Student: A phenylalanine on the target, a BlaI/MecI/CopY family transcriptional regulator from Paenibacillus, sits in a cluster of side chains from a 67-residue minibinder.

Target: MPGKDHLITPSELIVMKVIWKEQPCTASNIVEHISKQSDWHFRTIKTLLRNLVAKQAVGFHVDVHDSRVYHYYALIQEEDYLKQEREQFLKLYYDGSMSTLLTGFLKDSSMTPEEVQQLRSLLNRRMGEQGEGGNTK

Starting binder: MDLEELYENSDPEEFQEAYLELLQDYLEAVEEAEANGEDEDEVFDDFLRDFDYLIIAQRMWLERQAQ

The two are predicted to dock like this:
Amino acid sequence: MPGKDHLITPSELIVMKVIWKEQPCTASNIVEHISKQSDWHFRTIKTLLRNLVAKQAVGFHVDVHDSRVYHYYALIQEEDYLKQEREQFLKLYYDGSMSTLLTGFLKDSSMTPEEVQQLRSLLNRRMGEQGEGGNTK
Amino acid sequence: MDLEELYENSDPEEFQEAYLELLQDYLEAVEEAEANGEDEDEVFDDFLRDFDYLIIAQRMWLERQAQ
């Protein structure tokens, strides 16, 4: 089952989010960050890192003073990952269209027609003009 | 946003509600930024990041249900 080079599991994504924020970081740094909110075992985090390296989502450098310590960094940018996931999701479930997703909100939403229209305008300005995005205040 | 909680504990209506709440929050944040002269580009970037993570949680949830 090859062919999904960037398929990141939910648990792996939690590790990726730490790496994107804190890179370069060691396995111990990642454990410390995650242990504040979860009781994941150190071995679990090391397994997730091995999987992310195998998927080419994460790289590492060996520490200059201790060859048993690795400093991990992301090989994929968070913004690129998020955009790719959004585009694939919209293609699968909403015909590739953010407007189609918003249409569902219009029919059964507690939002007023005016709020829906404002939202459509704002999002079209930012996302509907991919080559000429509006960066004006 | 707690992706793990959405992924493990949601039903389809909870995702719909989360999308709606995020869109309403975005609209409010734009109005506040305009009123205070704040950077609307940052408001959009923050919204989009949250929106994208909600999409990811929903996709992961859907794939789990299909197994």

What surrounds it?

Tutor: That is Phe105, covered by binder helix 2. Helix 1 meets target Pro10, Leu13 and Ile14, while helix 3 runs past target Arg126, Arg86 and Phe89. Every structure, gain, loss and tie here is a computed estimate, not a measurement. Changed residues are always the binder's, and the partners they touch are the target's.

Student: What does Tyr7Phe + Gln24Ala + Tyr26Phe + Val30Glu do? Tyr7 touches Pro10, Gln24 meets Met111, and Tyr26 and Val30 share Leu122.

Tutor: Predicted binding is about the same, so the starting design stays. Phe7 adds Ile14, Phe26 adds Leu119 and Glu30 keeps Leu122, while Ala24 nearly loses Met111. Neither tyrosine hydroxyl seems essential.

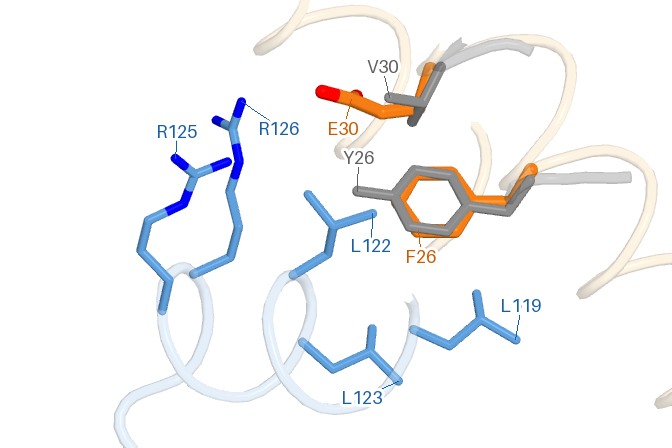
Tyr26Phe + Val30Glu near target Leu119 and Leu122, with old side chains gray, new ones orange and target residues blue. In every panel, a dashed line is a polar contact in that particular model; the text goes by what most predictions agree on, which may be fewer bonds.

Student: And Tyr26Ile + Val30Met + Leu48Val + Arg59Trp? The first two touch Leu122, and Leu48 meets Arg86 and Met127. Arg59 pairs with Glu85 and contacts Gln88 and Phe89.

Tutor: The modelled interaction holds level, and nothing is kept. Trp59 spreads onto His6 and Leu92 and Met30 reaches Arg126, but Val48 only grazes Arg86. New packing may offset the lost Glu85 salt bridge.

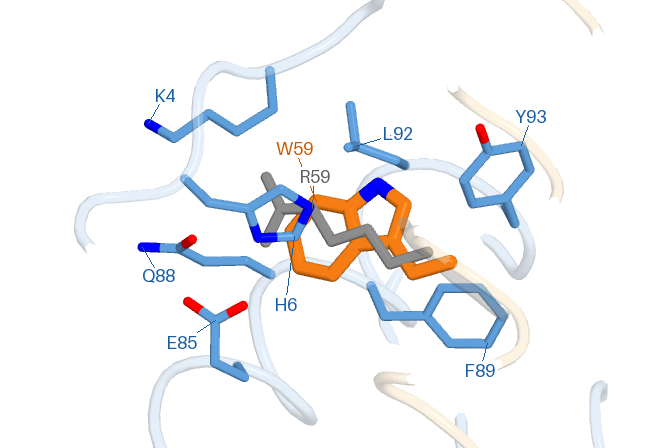
Arg59Trp beside target His6, Glu85, Phe89 and Leu92.

Student: What about Gln16Arg + Gln24Ser + Ile55Leu + Met60Arg? Gln16 touches Phe105, Gln24 meets Met111, Ile55 lies against Arg86 and Phe89, and Met60 covers Pro10.

Tutor: A predicted tie leaves the starting design in place. Arg16 and Arg60 hydrogen-bond to the backbones of Phe105 and Ile8 respectively, Leu55 keeps the same partners, and Ser24 brushes Met111. The new bonds may only replace bonds to water.

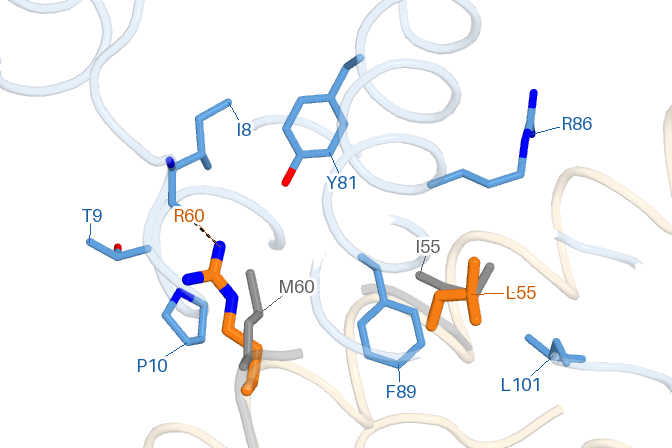
Met60Arg + Ile55Leu with target Ile8, Pro10, Arg86 and Phe89.

Student: How does Leu23Tyr + Val30Tyr + Asp41Glu + Ile56Met fare? Leu23 sits among Leu102, Phe105 and Leu119, Val30 touches Leu122, Asp41 pairs with Arg126, and Ile56 meets Tyr81 and Glu85.

Tutor: It brings a large predicted loss. The binder shifts, Tyr23 lies against Met111 and Leu119, Tyr30 has no stable partner, and Glu41 touches Arg126 without a salt bridge. Met56 adds Leu13. Tyrosine may be too bulky and polar for the pocket around position 23.

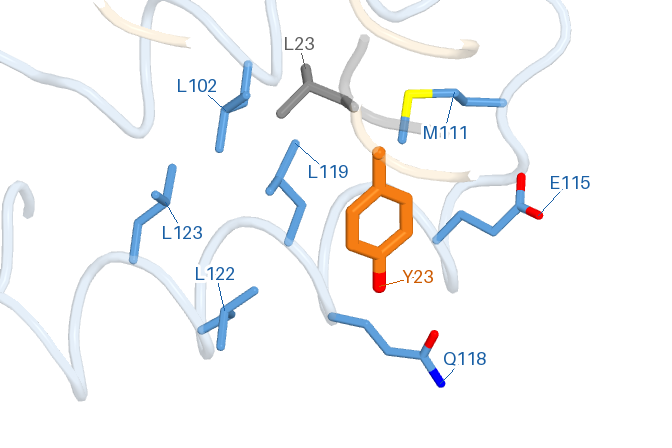
Leu23Tyr among target Leu102, Met111 and Leu119.

Student: And Leu3Ile + Phe44Leu + Phe51Thr + Tyr53Ile? Leu3 touches Leu13, Phe44 covers Arg126 and Met127, Phe51 meets Met98 and Leu101, and Tyr53 hydrogen-bonds to Glu78.

Tutor: The modelled interaction gets far weaker. The binder cannot be placed reliably, so its new contacts are unknown. Removing these aromatic rings probably strips helix 3 of much of its packing surface.

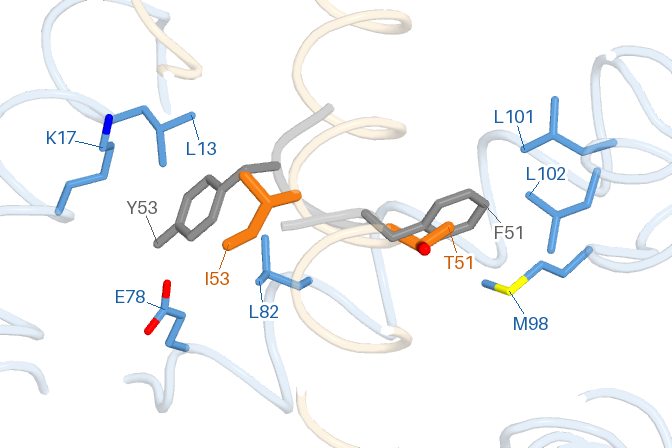
Tyr53Ile + Phe51Thr with target Glu78, Leu82, Met98 and Leu101.

Student: What about Tyr7Leu + Tyr19Ile + Glu31Arg + Ile55Leu? Tyr7 touches Pro10, Tyr19 meets Phe105, Glu31 grazes Gln118, and Ile55 contacts Arg86 and Phe89.

Tutor: A large predicted gain makes this the best design so far, and all four changes carry forward. Arg31 forms a salt bridge with Glu115 and a hydrogen bond to Gln118. Leu7 adds Ile14, Ile19 and Leu55 keep their partners, and binder Phe15 reaches Phe89. Turning likely repulsion from Glu115 into attraction plausibly helps, though no change is isolated.

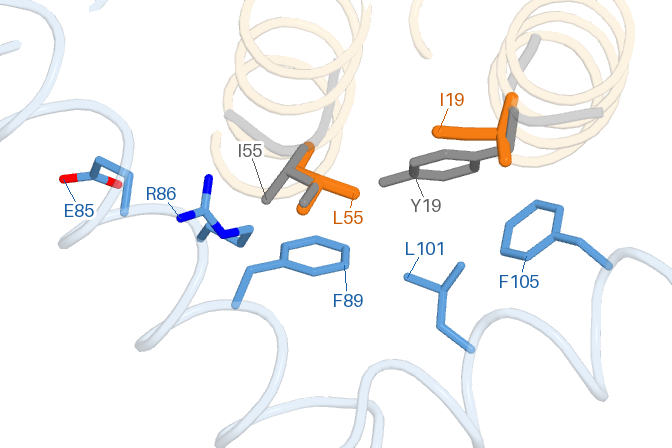
Ile55Leu + Tyr19Ile near target Arg86, Phe89 and Phe105.

Student: From there, what does Asp41Tyr + Phe44Asp + Asp52Met + Arg59Asn do? Asp41, Asp52 and Arg59 pair with Arg126, Arg86 and Glu85 respectively, and Phe44 covers Arg126 and Met127.

Tutor: It is predicted to destabilize the complex greatly, and no trustworthy arrangement emerges. Removing salt bridges while putting a charge in an aromatic packing position is the likely cause.

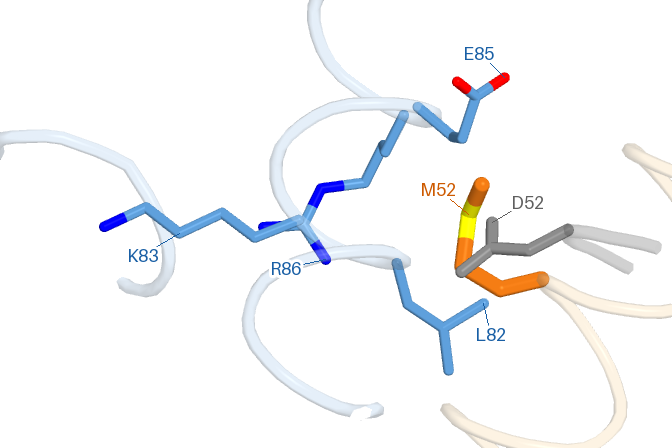
Asp52Met beside target Leu82 and Arg86.

Student: And Phe15Trp + Gln16Ile + Ile19Val + Leu55Tyr? The first three touch Phe105, Phe15 also meets Phe89, and Leu55 contacts Arg86 and Phe89.

Tutor: The predicted loss is large. Tyr55 hydrogen-bonds to the Arg86 backbone, but Trp15 misses Phe89, and binder Phe51 loses Arg86 and Leu101. The bigger rings may crowd the middle of the interface.

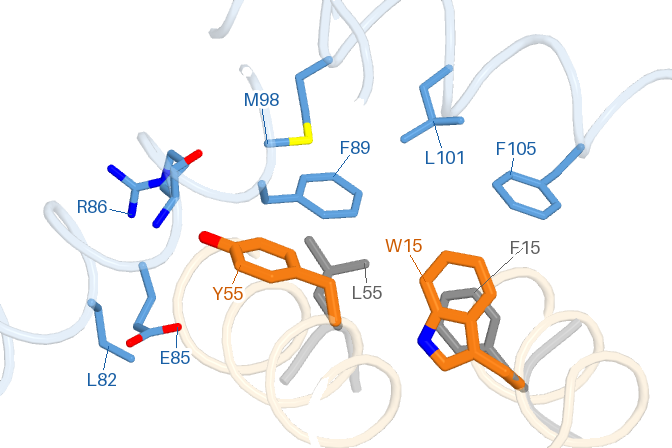
Leu55Tyr + Phe15Trp with target Arg86, Phe89 and Phe105.

Student: What of Gln16His + Ile19Tyr + Leu55Val + Trp61Arg? Gln16 and Ile19 touch Phe105, Leu55 meets Arg86 and Phe89, and Trp61 has no lasting partner.

Tutor: This is predicted to weaken binding. His16 and Tyr19 keep Phe105 and Arg61 stays free, but Val55 loses Arg86, and binder Phe15 leaves both target phenylalanines. Valine may be too short here.

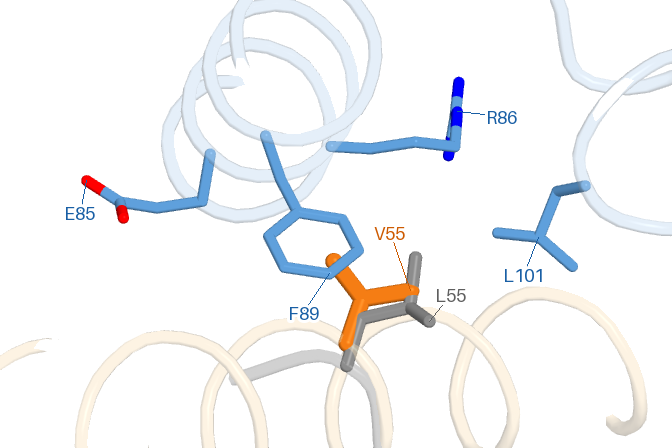
Leu55Val near target Arg86 and Phe89.

Student: How about Phe15Tyr + Leu23Pro + Arg31Val + Arg59His? Phe15 touches Phe89 and Phe105, Leu23 meets Leu102 and Leu119, and the arginines pair with Glu115 and Glu85.

Tutor: The modelled interaction gets much weaker. Tyr15 and Val31 disengage, His59 keeps only Phe89, and Pro23 meets Leu106 and Leu119. Proline probably strains helix 2, compounding the missing salt bridges.

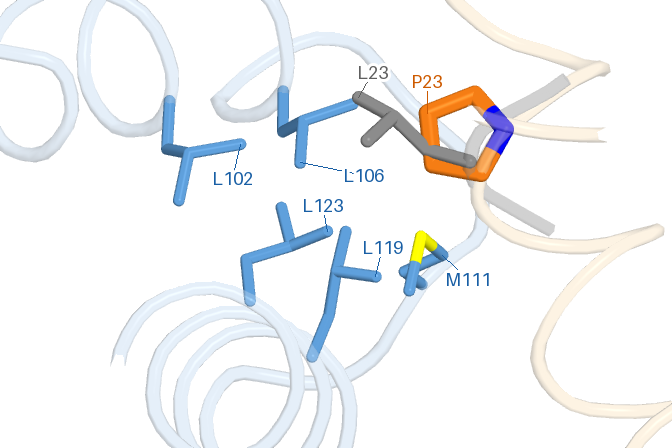
Leu23Pro among target Leu102, Leu106 and Leu119.

Student: And Glu4Arg + Glu14Asp + Gln16His + Ile19Tyr? Glu4 touches target Ile14, binder Glu14 is unengaged, and Gln16 and Ile19 meet Phe105.

Tutor: It is predicted to weaken binding sharply. Arg4 hydrogen-bonds to Ser38, and His16 and Tyr19 keep Phe105, but binder Leu7 loses Ile14 and Phe15 again loses its partners. Packing on helices 1 and 2 may suffer together.

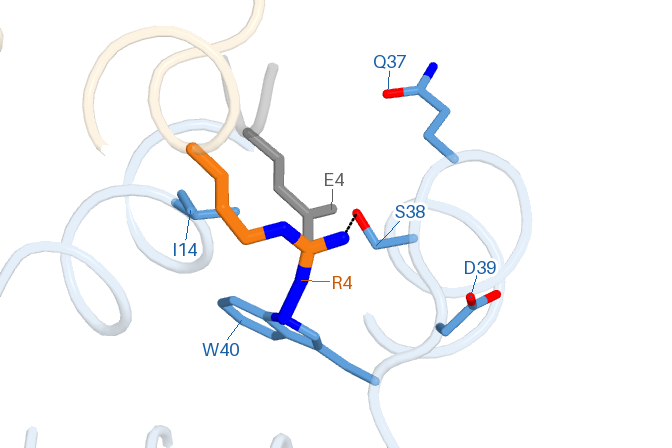
Glu4Arg near target Ile14 and Ser38.

Student: What does Gln24Ser + Ile56Val + Met60Phe + Leu62Ile do? Gln24 contacts Ser110 and Met111, Ile56 meets Tyr81 and Glu85, Met60 touches Pro10 and Leu13, and Leu62 rests on Tyr93.

Tutor: The modelled interaction gets stronger, and this becomes the best design so far. Phe60 lies across His6, Thr9 and Pro10, Ile62 keeps Tyr93, and Ser24 and Val56 touch less. The ring's broad face may explain the gain, though the changes come together.

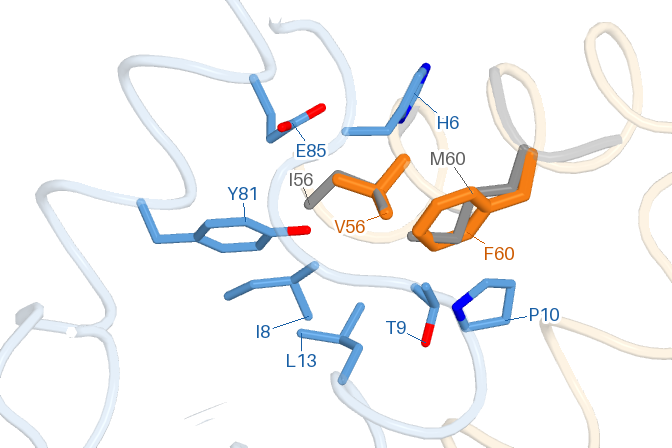
Met60Phe + Ile56Val with target His6, Thr9, Pro10 and Glu85.

Student: On that design, what about Leu23Phe + Leu27Val + Arg31Gln + Tyr53Ile? Leu23 touches Leu102 and Leu119, Leu27 and Arg31 engage Glu115 and Gln118, and Tyr53 meets Lys17, Glu78 and Leu82.

Tutor: There is a predicted loss. Phe23 adds Leu101 and Leu106 and Val27 moves to Leu119, but Gln31 only skims Gln118 and Ile53 keeps just Leu82. Losing the Glu115 salt bridge and Glu78 hydrogen bond may outweigh the extra packing.

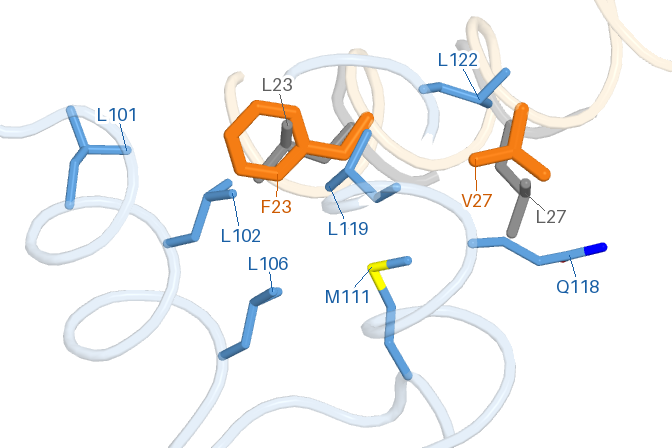
Leu23Phe + Leu27Val among target Leu101, Leu102, Leu106 and Leu119.

Student: And Gln16His + Ile19Tyr + Leu55Val + Val56Ile? Gln16 and Ile19 touch Phe105, Leu55 meets Arg86 and Phe89, and Val56 contacts Glu85.

Tutor: These are predicted to destabilize the complex severely. His16 adds Asp108, but Val55 loses Arg86 and binder Phe15 loses Phe89 and Phe105. Every design combining His16 with Tyr19 fares worse, suggesting that the pair fits poorly around Phe105.

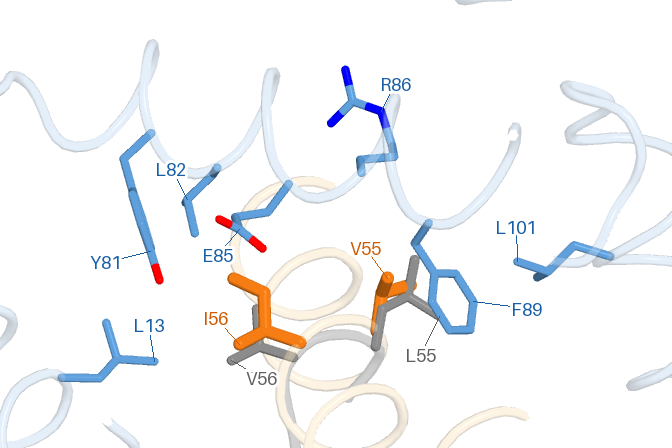
Val56Ile + Leu55Val beside target Glu85, Arg86 and Phe89.

Student: What of Leu27Ala + Asp41Ser + Asp52Arg + Arg59Asn? Leu27 touches Glu115 and Gln118, the aspartates pair with Arg126 and Arg86, and Arg59 now meets His6 and Phe89.

Tutor: A large predicted loss follows, with the binder's position left uncertain. Neither aspartate's salt bridge can form, and Arg52 probably repels target Arg86.

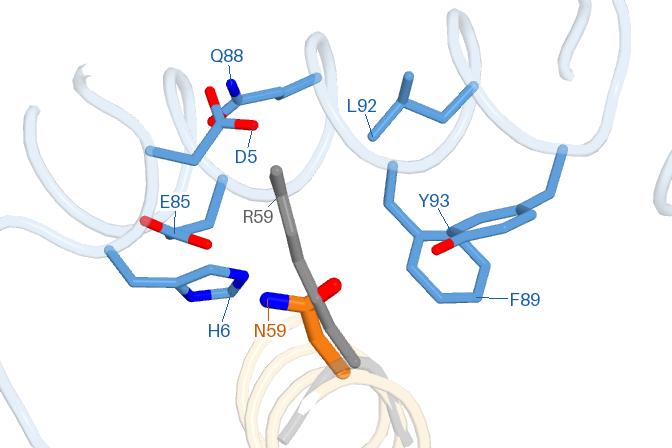
Arg59Asn, overlaid on the earlier design's pose, near target His6, Glu85 and Phe89.

Student: How does Glu28Arg + Val56Ile + Gln58Trp + Phe60Arg fare? Glu28 is unengaged, Val56 touches Glu85, Gln58 meets Phe89, and Phe60 covers His6, Thr9 and Pro10.

Tutor: The modelled interaction gets weaker. Trp58 adds Phe105 and a hydrogen bond to Tyr94, and Ile56 adds Leu13, but Arg60 keeps only Pro10 and binder Arg31 loses its salt bridge. Arginine at 60 ties in the earlier design where it replaces methionine, so any cost here may come from losing the ring.

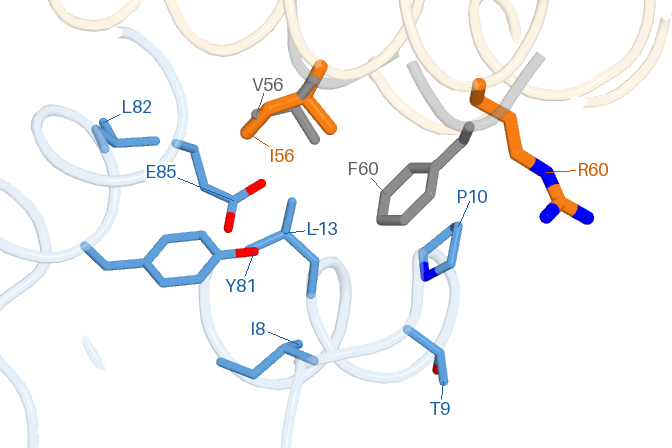
Phe60Arg + Val56Ile with target Thr9, Pro10, Leu13 and Glu85.

Student: And Glu4Gln + Pro12Ala + Gln16Arg + Ile19Lys? Glu4 contacts Ile14 and Ser38, Pro12 has no regular partner, and Gln16 and Ile19 touch Phe105.

Tutor: Predicted binding is essentially unchanged, so these are not kept. Gln4 and Lys19 preserve the old contacts, while Arg16 pairs with Asp108 and hydrogen-bonds to Ser110. Binder Phe15 loses its partners here too, so either the new bonds compensate or those contacts matter less than they seem to.

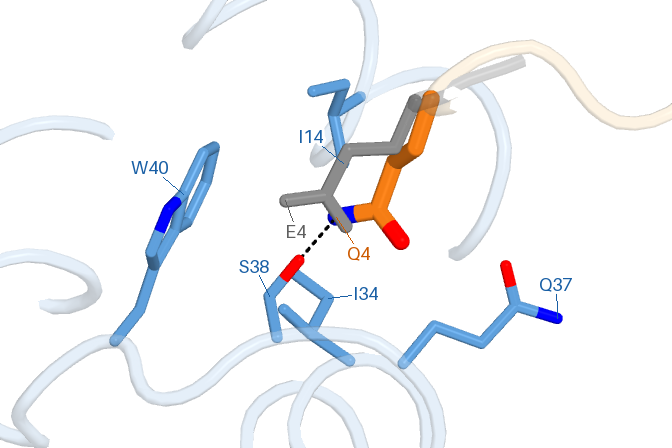
Glu4Gln near target Ile14 and Ser38.

Student: What about Ser10Lys + Leu20Ile + Asp50Arg + Gln58Phe? Leu20 touches Phe105, Gln58 meets Phe89, and the others have no lasting partners.

Tutor: It is predicted to weaken binding. Ile20 trades Phe105 for Ser109, Phe58 keeps Phe89, and Lys10 and Arg50 remain free. Isoleucine's branching may suit Phe105 less well from this position. Helix 1 also rearranges its contacts, for no evident reason.

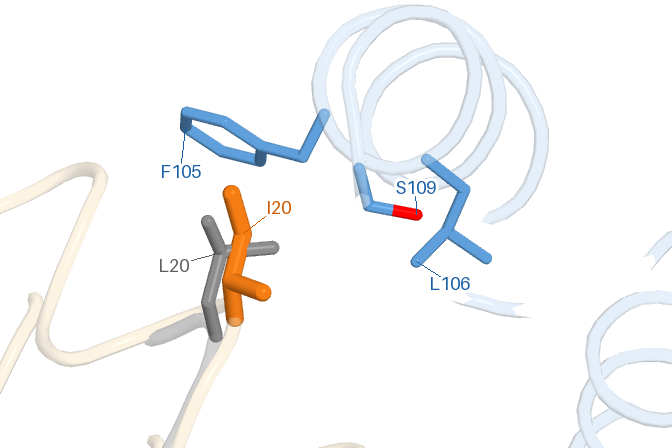
Leu20Ile beside target Phe105, Leu106 and Ser109.

Student: Which design is best overall?

Tutor: The one carrying Tyr7Leu + Tyr19Ile + Glu31Arg + Ile55Leu and Gln24Ser + Ile56Val + Met60Phe + Leu62Ile. It shows a large predicted gain over the start, with a confidently modelled interface.

Final binder: MDLEELLENSDPEEFQEAILELLSDYLEAVREAEANGEDEDEVFDDFLRDFDYLLVAQRFWIERQAQ

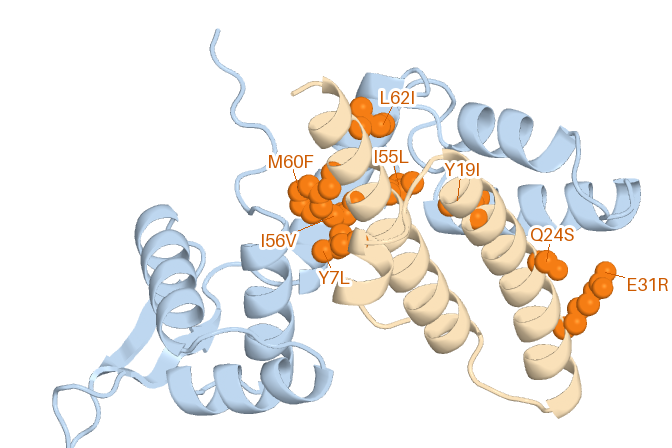
The whole final complex, with the target pale blue, the binder pale orange and side chains that differ from the start as orange spheres.

Student: So what does this target want from a binder?

Tutor: The predictions favor a nonpolar core with matched charges around it, although grouped changes make each assignment an inference. Binder Phe15, Ile19 and Leu20 surround target Phe105, Leu23 fits between Leu102 and Leu119, and Leu55 lies against Arg86 and Phe89. Aromatic rings are favored at binder 44, 51, 53 and 60, with Leu7 joining Phe60 on target Pro10. Binder Asp41 and Asp52 answer target Arg126 and Arg86, and binder Arg31 answers target Glu115.

The predictions disfavor removing those charges or rings, placing proline or tyrosine at binder 23, using valine or tyrosine at 55, and combining His16 with Tyr19. Extra contacts alone often bring no predicted gain, especially when existing packing or salt bridges are lost with them.